A nanobody against a MazF family regulator from Paenibacillaceae

An isoleucine sits on a helix of the target, a MazF family transcriptional regulator from Paenibacillaceae, amid a strip of hydrophobic side chains with a glutamate at its edge. A 115-residue nanobody is modelled against this strip. Nothing here has been made or measured: every structure and every effect on binding is computed.

Target sequence: MNHNRGDVYLVLYPFDDGEKEKLRPGIILDTKDKRSIVIKVTSNEERGNDSRDLALVYWQAAGLQKPSVARCSMFVPLNHDKIDKYLGTLHPEDLINVLAHFYK

Starting nanobody: EVQLVESGGGLVQTGDSLRLSCAASGSTSNIKIWAWFRQAPGKQRELVARVDSSGETKYADFAKVRFTISRDTAKQTVYLQMSSLRPEDTAVYYCAVLRGLDLYWGQGTQVTVSS

Folding the sequences together gives this model.
């Protein structure tokens, strides 16, 4: 059980439109076998507004270094070899809101 | 496994009050948050209010003045007292709990506010 729901890791995200994978924070939504569904975490005011962005209230307690959002419209399955350093775990207040976006 | 049953919904008029109840049964230990969400037809489900295990409450902006969440730990029940109801409060209201890492939902109770 390496990657639990609500955990925040540095993960290698696929390219958006760039050439290199980058390590970015991601939230583990669910894990099956050697793959996890990972929600993108980005800093506030990234390009392209998204109506499903959720501001993380307790971002610092989750191990993030600046105010951050969960971009709930952007989630990808990642093999565990793309999931790198554990940063922390979402505060329950943020976890319930993230889960509510996915189980409507 | 937690089972949640909402009650107290119905048809009311603008300006009326309603109290919703949500009774939890089953494995109710380790509940971290009790919450009310609502969903109007064609809209996203949105948070109304929540209370955590320490008794701390938080409210959506539209609810801060008119709604109060409370909990009766002896009855394993959470309440939503709604006052000064408006037609835009019309929605299915859902009880939710975060137990451990899992989110549980009730079946919902309809609140309809006529003008």
């Amino acid at each position: 059980m390496n990657h639990n729901r609500g955990d925040v890791y540095l993960v290698l995200y696929p390219f958006d439109d760039g050439e290199k994978e980058k390590l970015r924070p991601g939230i583990i939504l669910d894990t099956k076998d050697k793959r996890s569904i990972v929600i993108k975490v980005t800093s506030n005011e990234e390009r392209g507004n998204d109506s499903r962005d959720l501001a993380l209230v307790y971002w610092q307690a989750a191990g993030l270094q600046k105010p951050s959002v969960a971009r709930c419209s952007m989630f990808v399955p990642l093999n565990h070899d793309k999931i790198d350093k554990y940063l922390g775990t979402l505060h329950p207040e943020d976890l319930i809101n993230v889960l509510a976006h996915f189980y409507k | 496994e937690v089972q949640l049953v909402e009650s107290g919904g119905g048809l009311v008029q603008t300006g009326d009050s309603l109290r919703l109840s949500c009774a939890a049964s089953g494995s109710t230990s380790n509940i971290k948050i009790w919450a009310w969400f609502r969903q109007a037809p064609g809209k996203q489900r949105e948070l109304v209010a929540r209370v955590d295990s320490s008794g701390e409450t938080k409210y959506a902006d539209f609810a801060k003045v008119r709604f109060t969440i409370s909990r009766d730990t002896a009855k394993q029940t959470v309440y939503l007292q709604m006052s000064s109801l408006r037609p835009e409060d019309t929605a299915v209201y859902y009880c939710a709990v975060l137990r451990g890492l899992d989110l549980y939902w009730g079946q919902g109770t309809q609140v309809t506010v006529s003008s």

Numbering is sequential along each chain, with no antibody scheme applied. In the starting model, the nanobody's K32 and I33 in CDR1, L98 and L103 in CDR3, and framework F37 and W105 cover target P92, L95, I96, L99 and A100. Nanobody R50 and D102 form salt bridges with target E93 and R5, and nanobody K58 hydrogen-bonds to target Y58. All mutations are in the nanobody, and each mutant is built on and compared with the running best, initially the starting design.

What does I33D+R50K, in CDR1 and CDR2, do to the complex?

Prediction: It ranks far lower, and the model cannot place it reliably. I33 lay against target P92 and I96, where a charged aspartate is probably costly to bury. Lysine keeps R50's charge but may not reproduce its pairing with target E93.

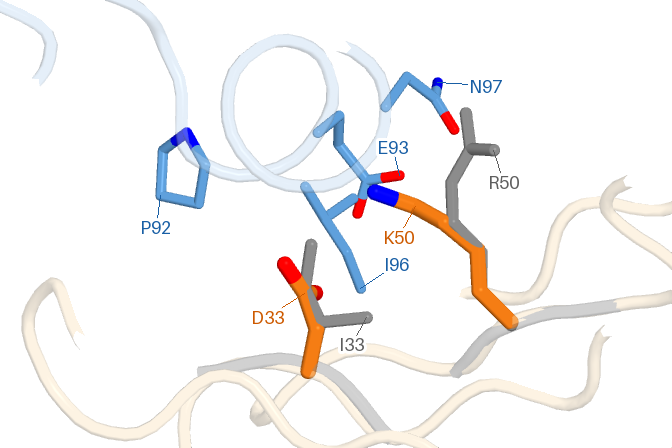
I33D+R50K laid onto the earlier pose near target P92, E93 and I96, with old side chains gray, new ones orange and target residues blue. In every panel, a dashed line is a polar contact in that particular model; some don't hold up in repeat predictions, and the text doesn't count them.

How does R50A+L101M fare?

Prediction: The calculation strongly disfavors it and finds no dependable pose. Alanine cannot make R50's salt bridge to target E93. That seems a likelier cause than the mild CDR3 change at L101, which only grazed target R5, L95 and L99.

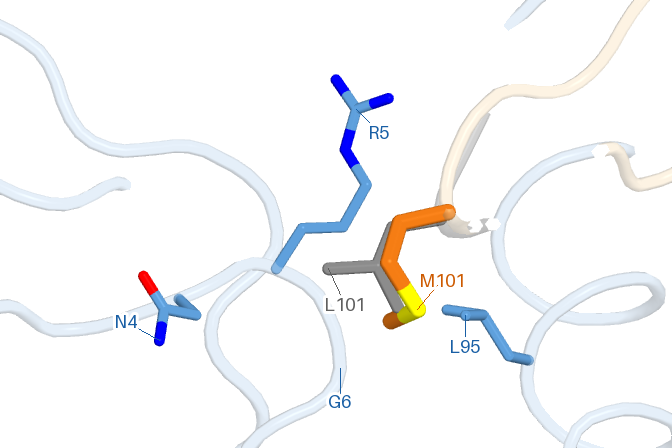
L101M near target N4, R5 and L95.

What about R50M+D102R?

Prediction: Binding is predicted to be severely impaired, with the pose uncertain. Methionine offers length but no charge to target E93, while arginine at 102 could repel target R5. Neither original salt bridge remains possible.

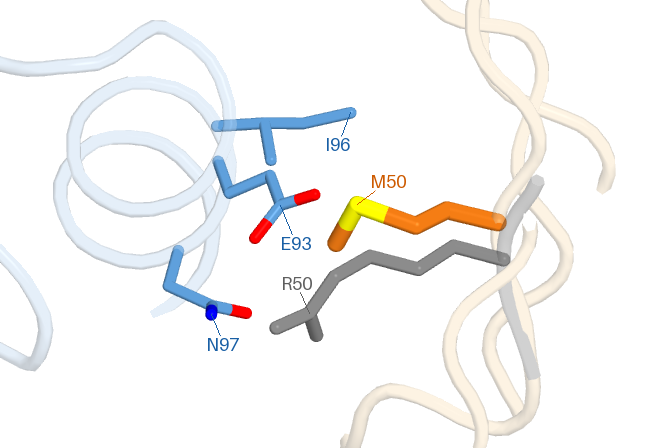
R50M near target E93, I96 and N97.

What happens with A35M+L101Y, in CDR1 and CDR3?

Prediction: This mutant is far inferior by the score, and no clear arrangement emerges. A35 just brushed target I96, and L101 made only slight contacts. Both side chains grow, so crowding is possible, though those contacts say little about the cause.

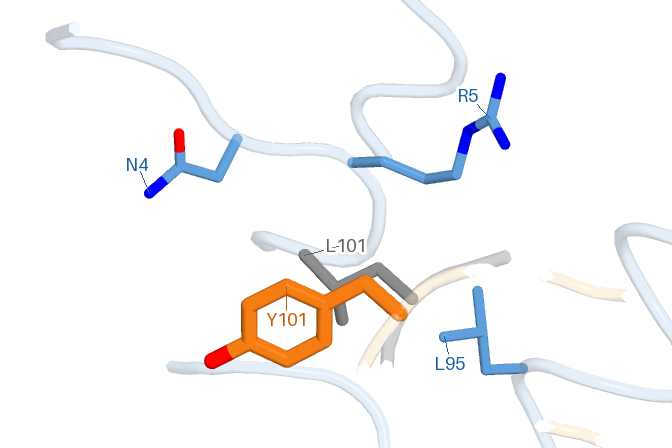
L101Y laid onto the earlier pose near target N4, R5 and L95.

How does I33V+L103S compare?

Prediction: It is predicted to destabilize the complex greatly, leaving the nanobody's position unresolved. Valine shortens the side chain facing target P92 and I96. Serine puts a hydroxyl where L103 met target I96, L99 and A100, which may suit that nonpolar surface poorly.

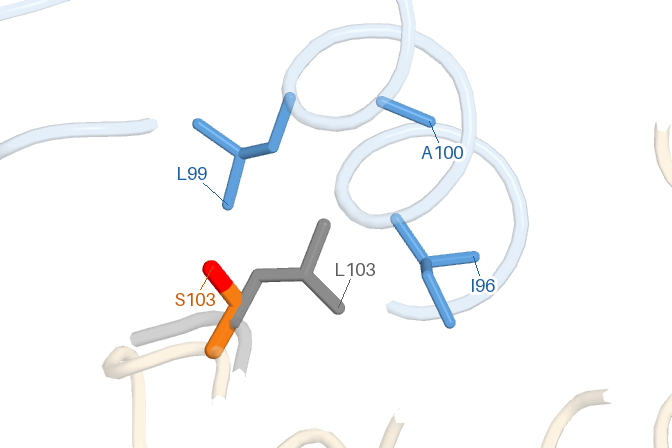
L103S laid onto the earlier pose near target I96, L99 and A100.

What comes of L98P+L103K, both in CDR3?

Prediction: The pair ranks much lower and yields no trustworthy pose. L98 rested on target P92, L95 and I96. Proline has less reach and could distort the loop, while lysine brings a charge to the hydrophobic patch beside target L99.

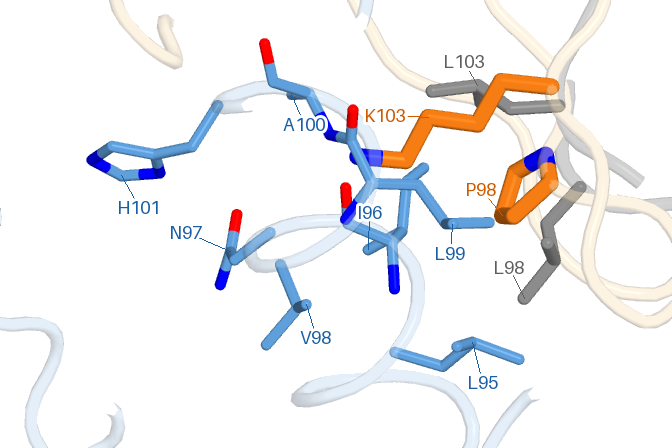
L98P+L103K laid onto the earlier pose near target L95, I96, L99 and A100.

What is the effect of K32I+L103F?

Prediction: It is heavily disfavored by the calculation, and its placement is doubtful. K32 leaned on target P92, and branched isoleucine may fit there differently. Phenylalanine is hydrophobic like L103, but its ring may be too bulky against the target helix.

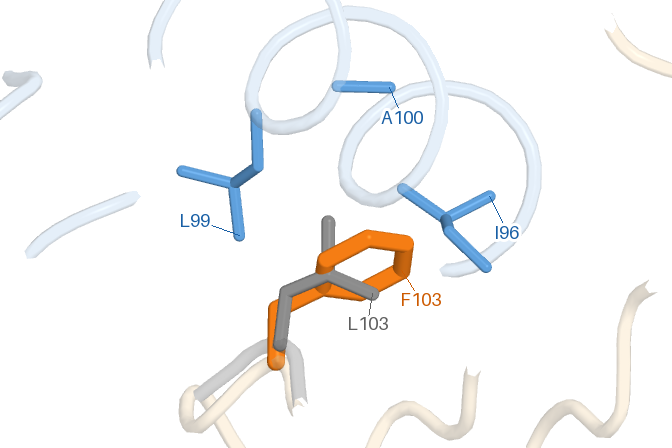
L103F laid onto the earlier pose near target I96, L99 and A100.

Where does I33Y+R50Q land?

Prediction: It ranks far below the running best, without a settled pose. Tyrosine may overfill I33's space against target P92 and I96. Glutamine can form hydrogen bonds but lacks the charge that R50 offered target E93.

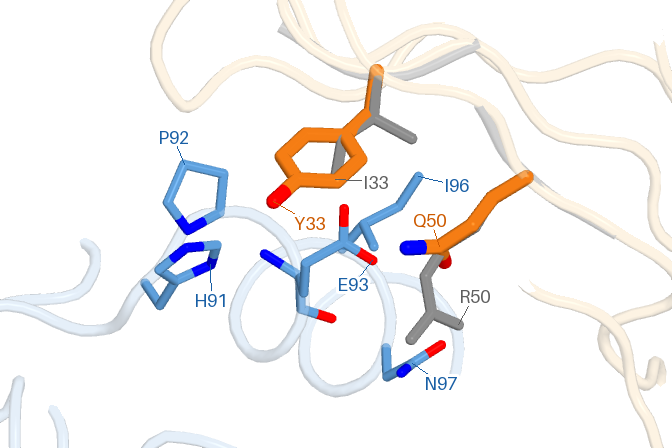
I33Y+R50Q laid onto the earlier pose near target P92, E93 and I96.

How does D52H+L101D, in CDR2 and CDR3, perform?

Prediction: A large impairment of binding is predicted, and the geometry is unreliable. D52 had no lasting contact with the target, and L101 only glancing ones. Aspartate might have paired with target R5, but the contacts leave this result unexplained.

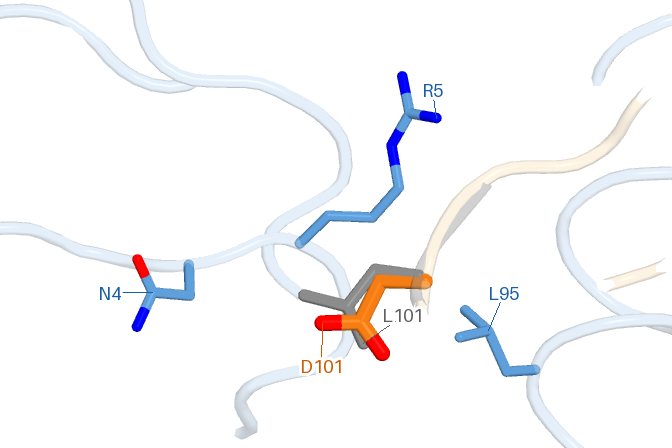
L101D near target N4, R5 and L95.

What does S54G+K58A do in CDR2?

Prediction: It is much inferior by the score, with no convincing pose. Alanine gives up K58's hydrogen bond to target Y58. S54 made no persistent target contact, but glycine could loosen the loop, so the cause cannot be assigned.

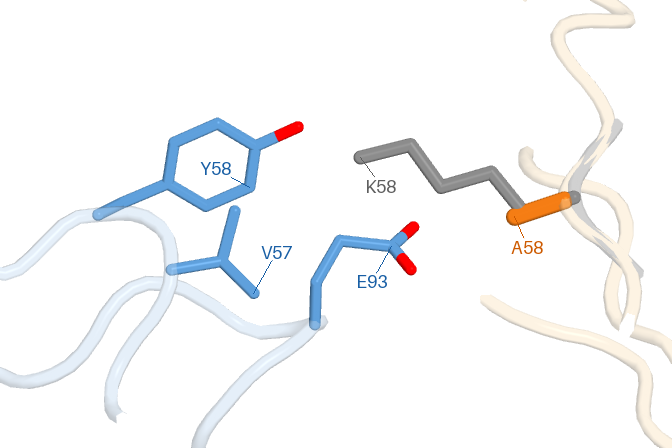
K58A laid onto the earlier pose near target V57, Y58 and E93.

And I33V+L103V?

Prediction: The calculation disfavors it sharply and cannot fix its position. Both side chains stay hydrophobic but reach less far toward target I96. This mutant shares I33V with I33V+L103S, which casts suspicion on that mutation without isolating it.

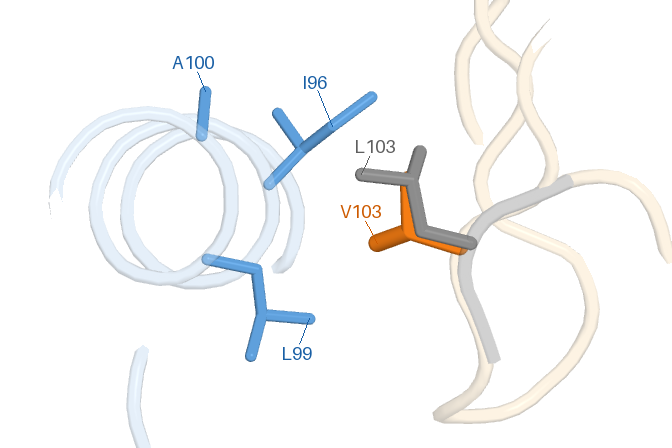
L103V near target I96, L99 and A100.

What follows from K32V+I33K in CDR1?

Prediction: Strong destabilization of the complex is predicted, and the pose is indeterminate. Both original residues touched target P92. Moving the lysine along by one position probably presses its charge toward target I96, where I33 supplied a nonpolar surface.

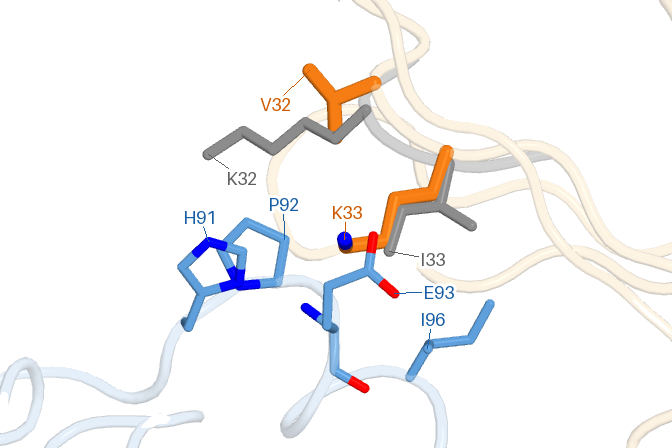
K32V+I33K laid onto the earlier pose near target P92, E93 and I96.

How does W34Y+D102N, in CDR1 and CDR3, fare?

Prediction: It is predicted to improve binding and becomes the running best. Neither tryptophan nor tyrosine at 34 holds a contact with the target, so any effect there is probably indirect. At 102, the salt bridge to target R5 becomes a hydrogen bond from neutral asparagine. Nanobody L101 now also lies against R5 and hydrogen-bonds to it through its backbone. The loop may sit better this way, but neither mutation can be credited alone.

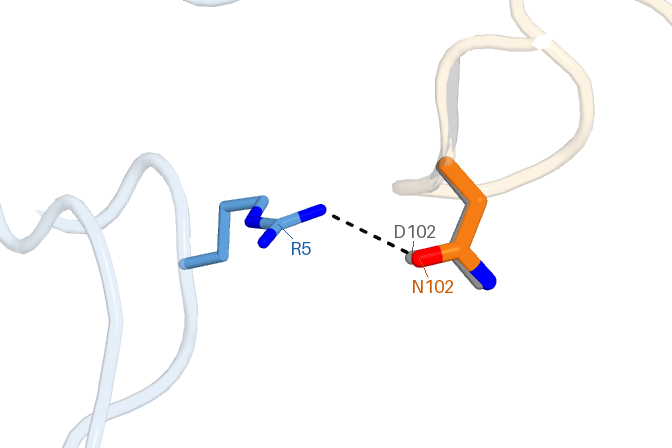
D102N beside target R5.

With those mutations carried forward, what does D52R+L101K do?

Prediction: It ranks far lower. D52 sat near the like charge of target E93, yet R52 merely skims target H91. K101 forms a salt bridge with target D7 and touches L95, in place of L101's contacts with R5. The hydrogen bonds from nanobody N102 to target R5 and from nanobody K58 to target Y58 also vanish. The new salt bridge apparently does not repay these losses.

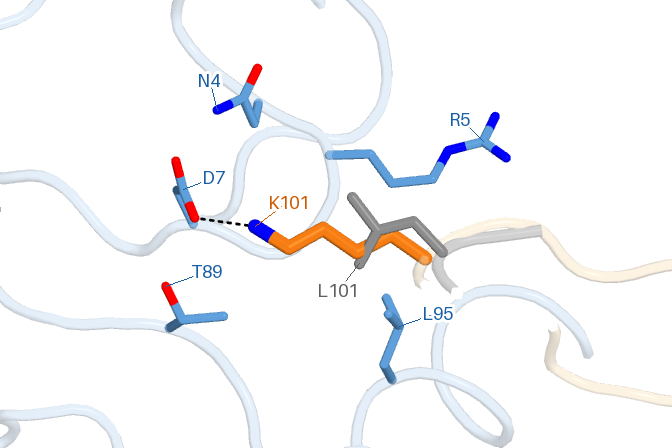
L101K near target R5, D7 and L95.

What is the outcome of K58S+N102D?

Prediction: It is markedly inferior by the score, and the model is unsure where it sits. Serine is probably too short for K58's hydrogen bond to target Y58. Aspartate reverses the change at 102, which may disturb the arrangement around target R5.

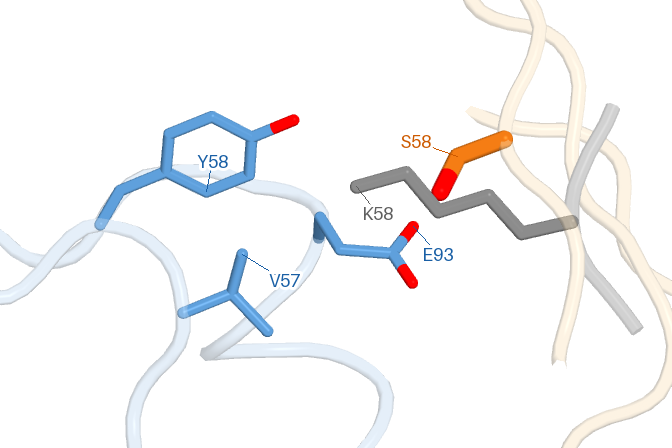
K58S near target V57, Y58 and E93.

How does I33F+R50K compare?

Prediction: Binding is predicted to be greatly impaired, with no firm pose. In the running best, I33 fits against target P92, E93 and I96, where a ring may lack room. Lysine again replaces R50 opposite E93, and keeping the charge does not rescue this pair.

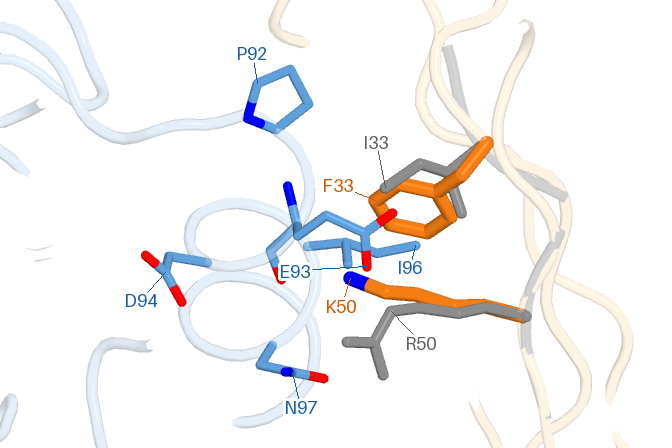
I33F+R50K laid onto the earlier pose near target P92, E93 and I96.

What happens with K58A+L103A?

Prediction: It is favored by the calculation and becomes the running best. A58 loses the hydrogen bond to target Y58 and only brushes Y58 and E93. A103 keeps target L99 but leaves I96 and A100, and nanobody W105 loses its hydrogen bond to the backbone of target Y103. In exchange, framework F37 gains contact with target I96 and N97, and framework L47 with E93. The smaller side chains may let the framework settle against the helix. K58A ranked far lower alongside S54G on the starting design, so its effect may depend on context.

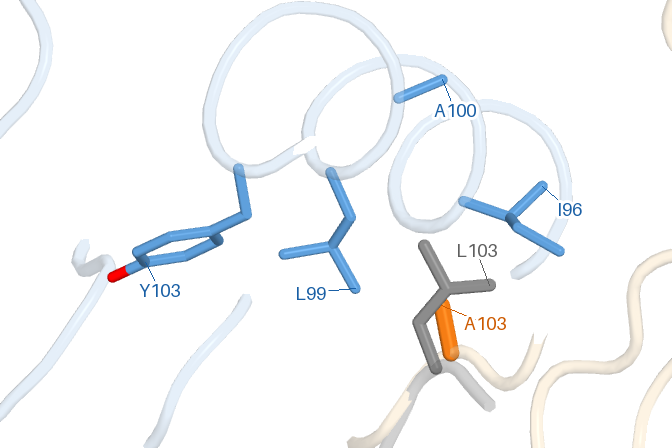
L103A near target I96, L99, A100 and Y103.

With both alanines retained, what does I33T+L101Y do?

Prediction: It is predicted to destabilize the complex severely, and no credible pose is found. Threonine is smaller and more polar than I33, probably a poorer match for target P92 and I96. Tyrosine could also upset L101's fit and backbone hydrogen bond at target R5.

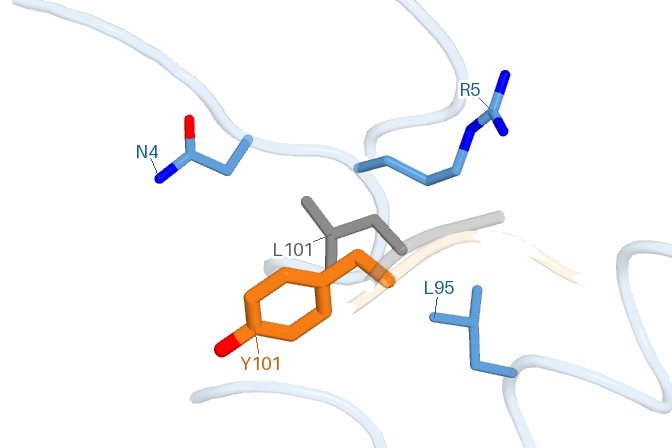
L101Y laid onto the earlier pose near target N4, R5 and L95.

What about V97I+L98V in CDR3?

Prediction: It ranks much lower, with its placement in doubt. V97 had only a faint contact with target I96, whereas L98 spanned P92, L95 and I96. Valine may be too short to cover that patch, though the added bulk at 97 could contribute.

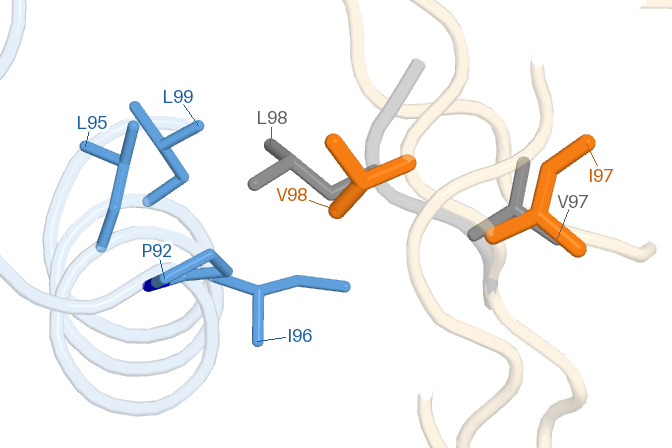
V97I+L98V laid onto the earlier pose near target P92, L95, I96 and L99.

The best design overall is W34Y+K58A+D102N+L103A. It ranks far higher than the start, and its interface is predicted with confidence.

Final nanobody: EVQLVESGGGLVQTGDSLRLSCAASGSTSNIKIYAWFRQAPGKQRELVARVDSSGETAYADFAKVRFTISRDTAKQTVYLQMSSLRPEDTAVYYCAVLRGLNAYWGQGTQVTVSS

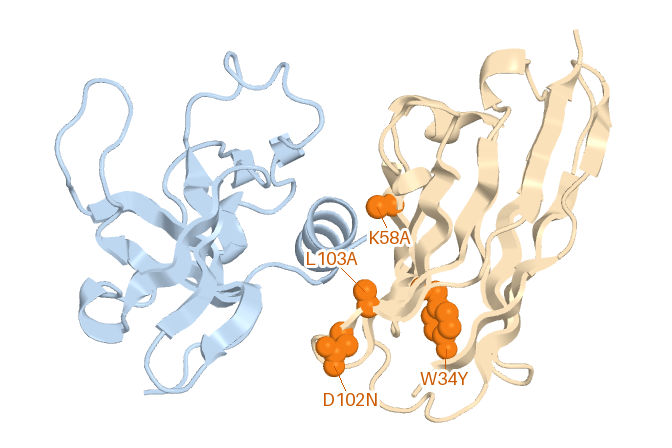
The final complex, with the target pale blue, the nanobody pale orange and side chains that differ from the start as orange spheres.

For this target, the predictions favor hydrophobic cover along the helix from P92 to A100. Nanobody I33 and L98 supply medium-sized aliphatic side chains around target P92 and I96, with K32 alongside P92. Framework F37, L47 and W105 extend the cover over target E93, I96, N97 and A100. On the polar edges, the predictions favor arginine at nanobody 50, which pairs with target E93 and, in the final model, hydrogen-bonds to target Y58. At target R5, they favor nanobody L101 next to a neutral N102. Alanines at nanobody 58 and 103 are favored together, in a design that also carries Y34.

The predictions argue against replacing nanobody K32, I33, R50, L98 or L101, even with similar residues, and against charge, a hydroxyl or a ring at 103. Because every mutant carried two mutations, these preferences are inferred from pairs and are not established for any single position.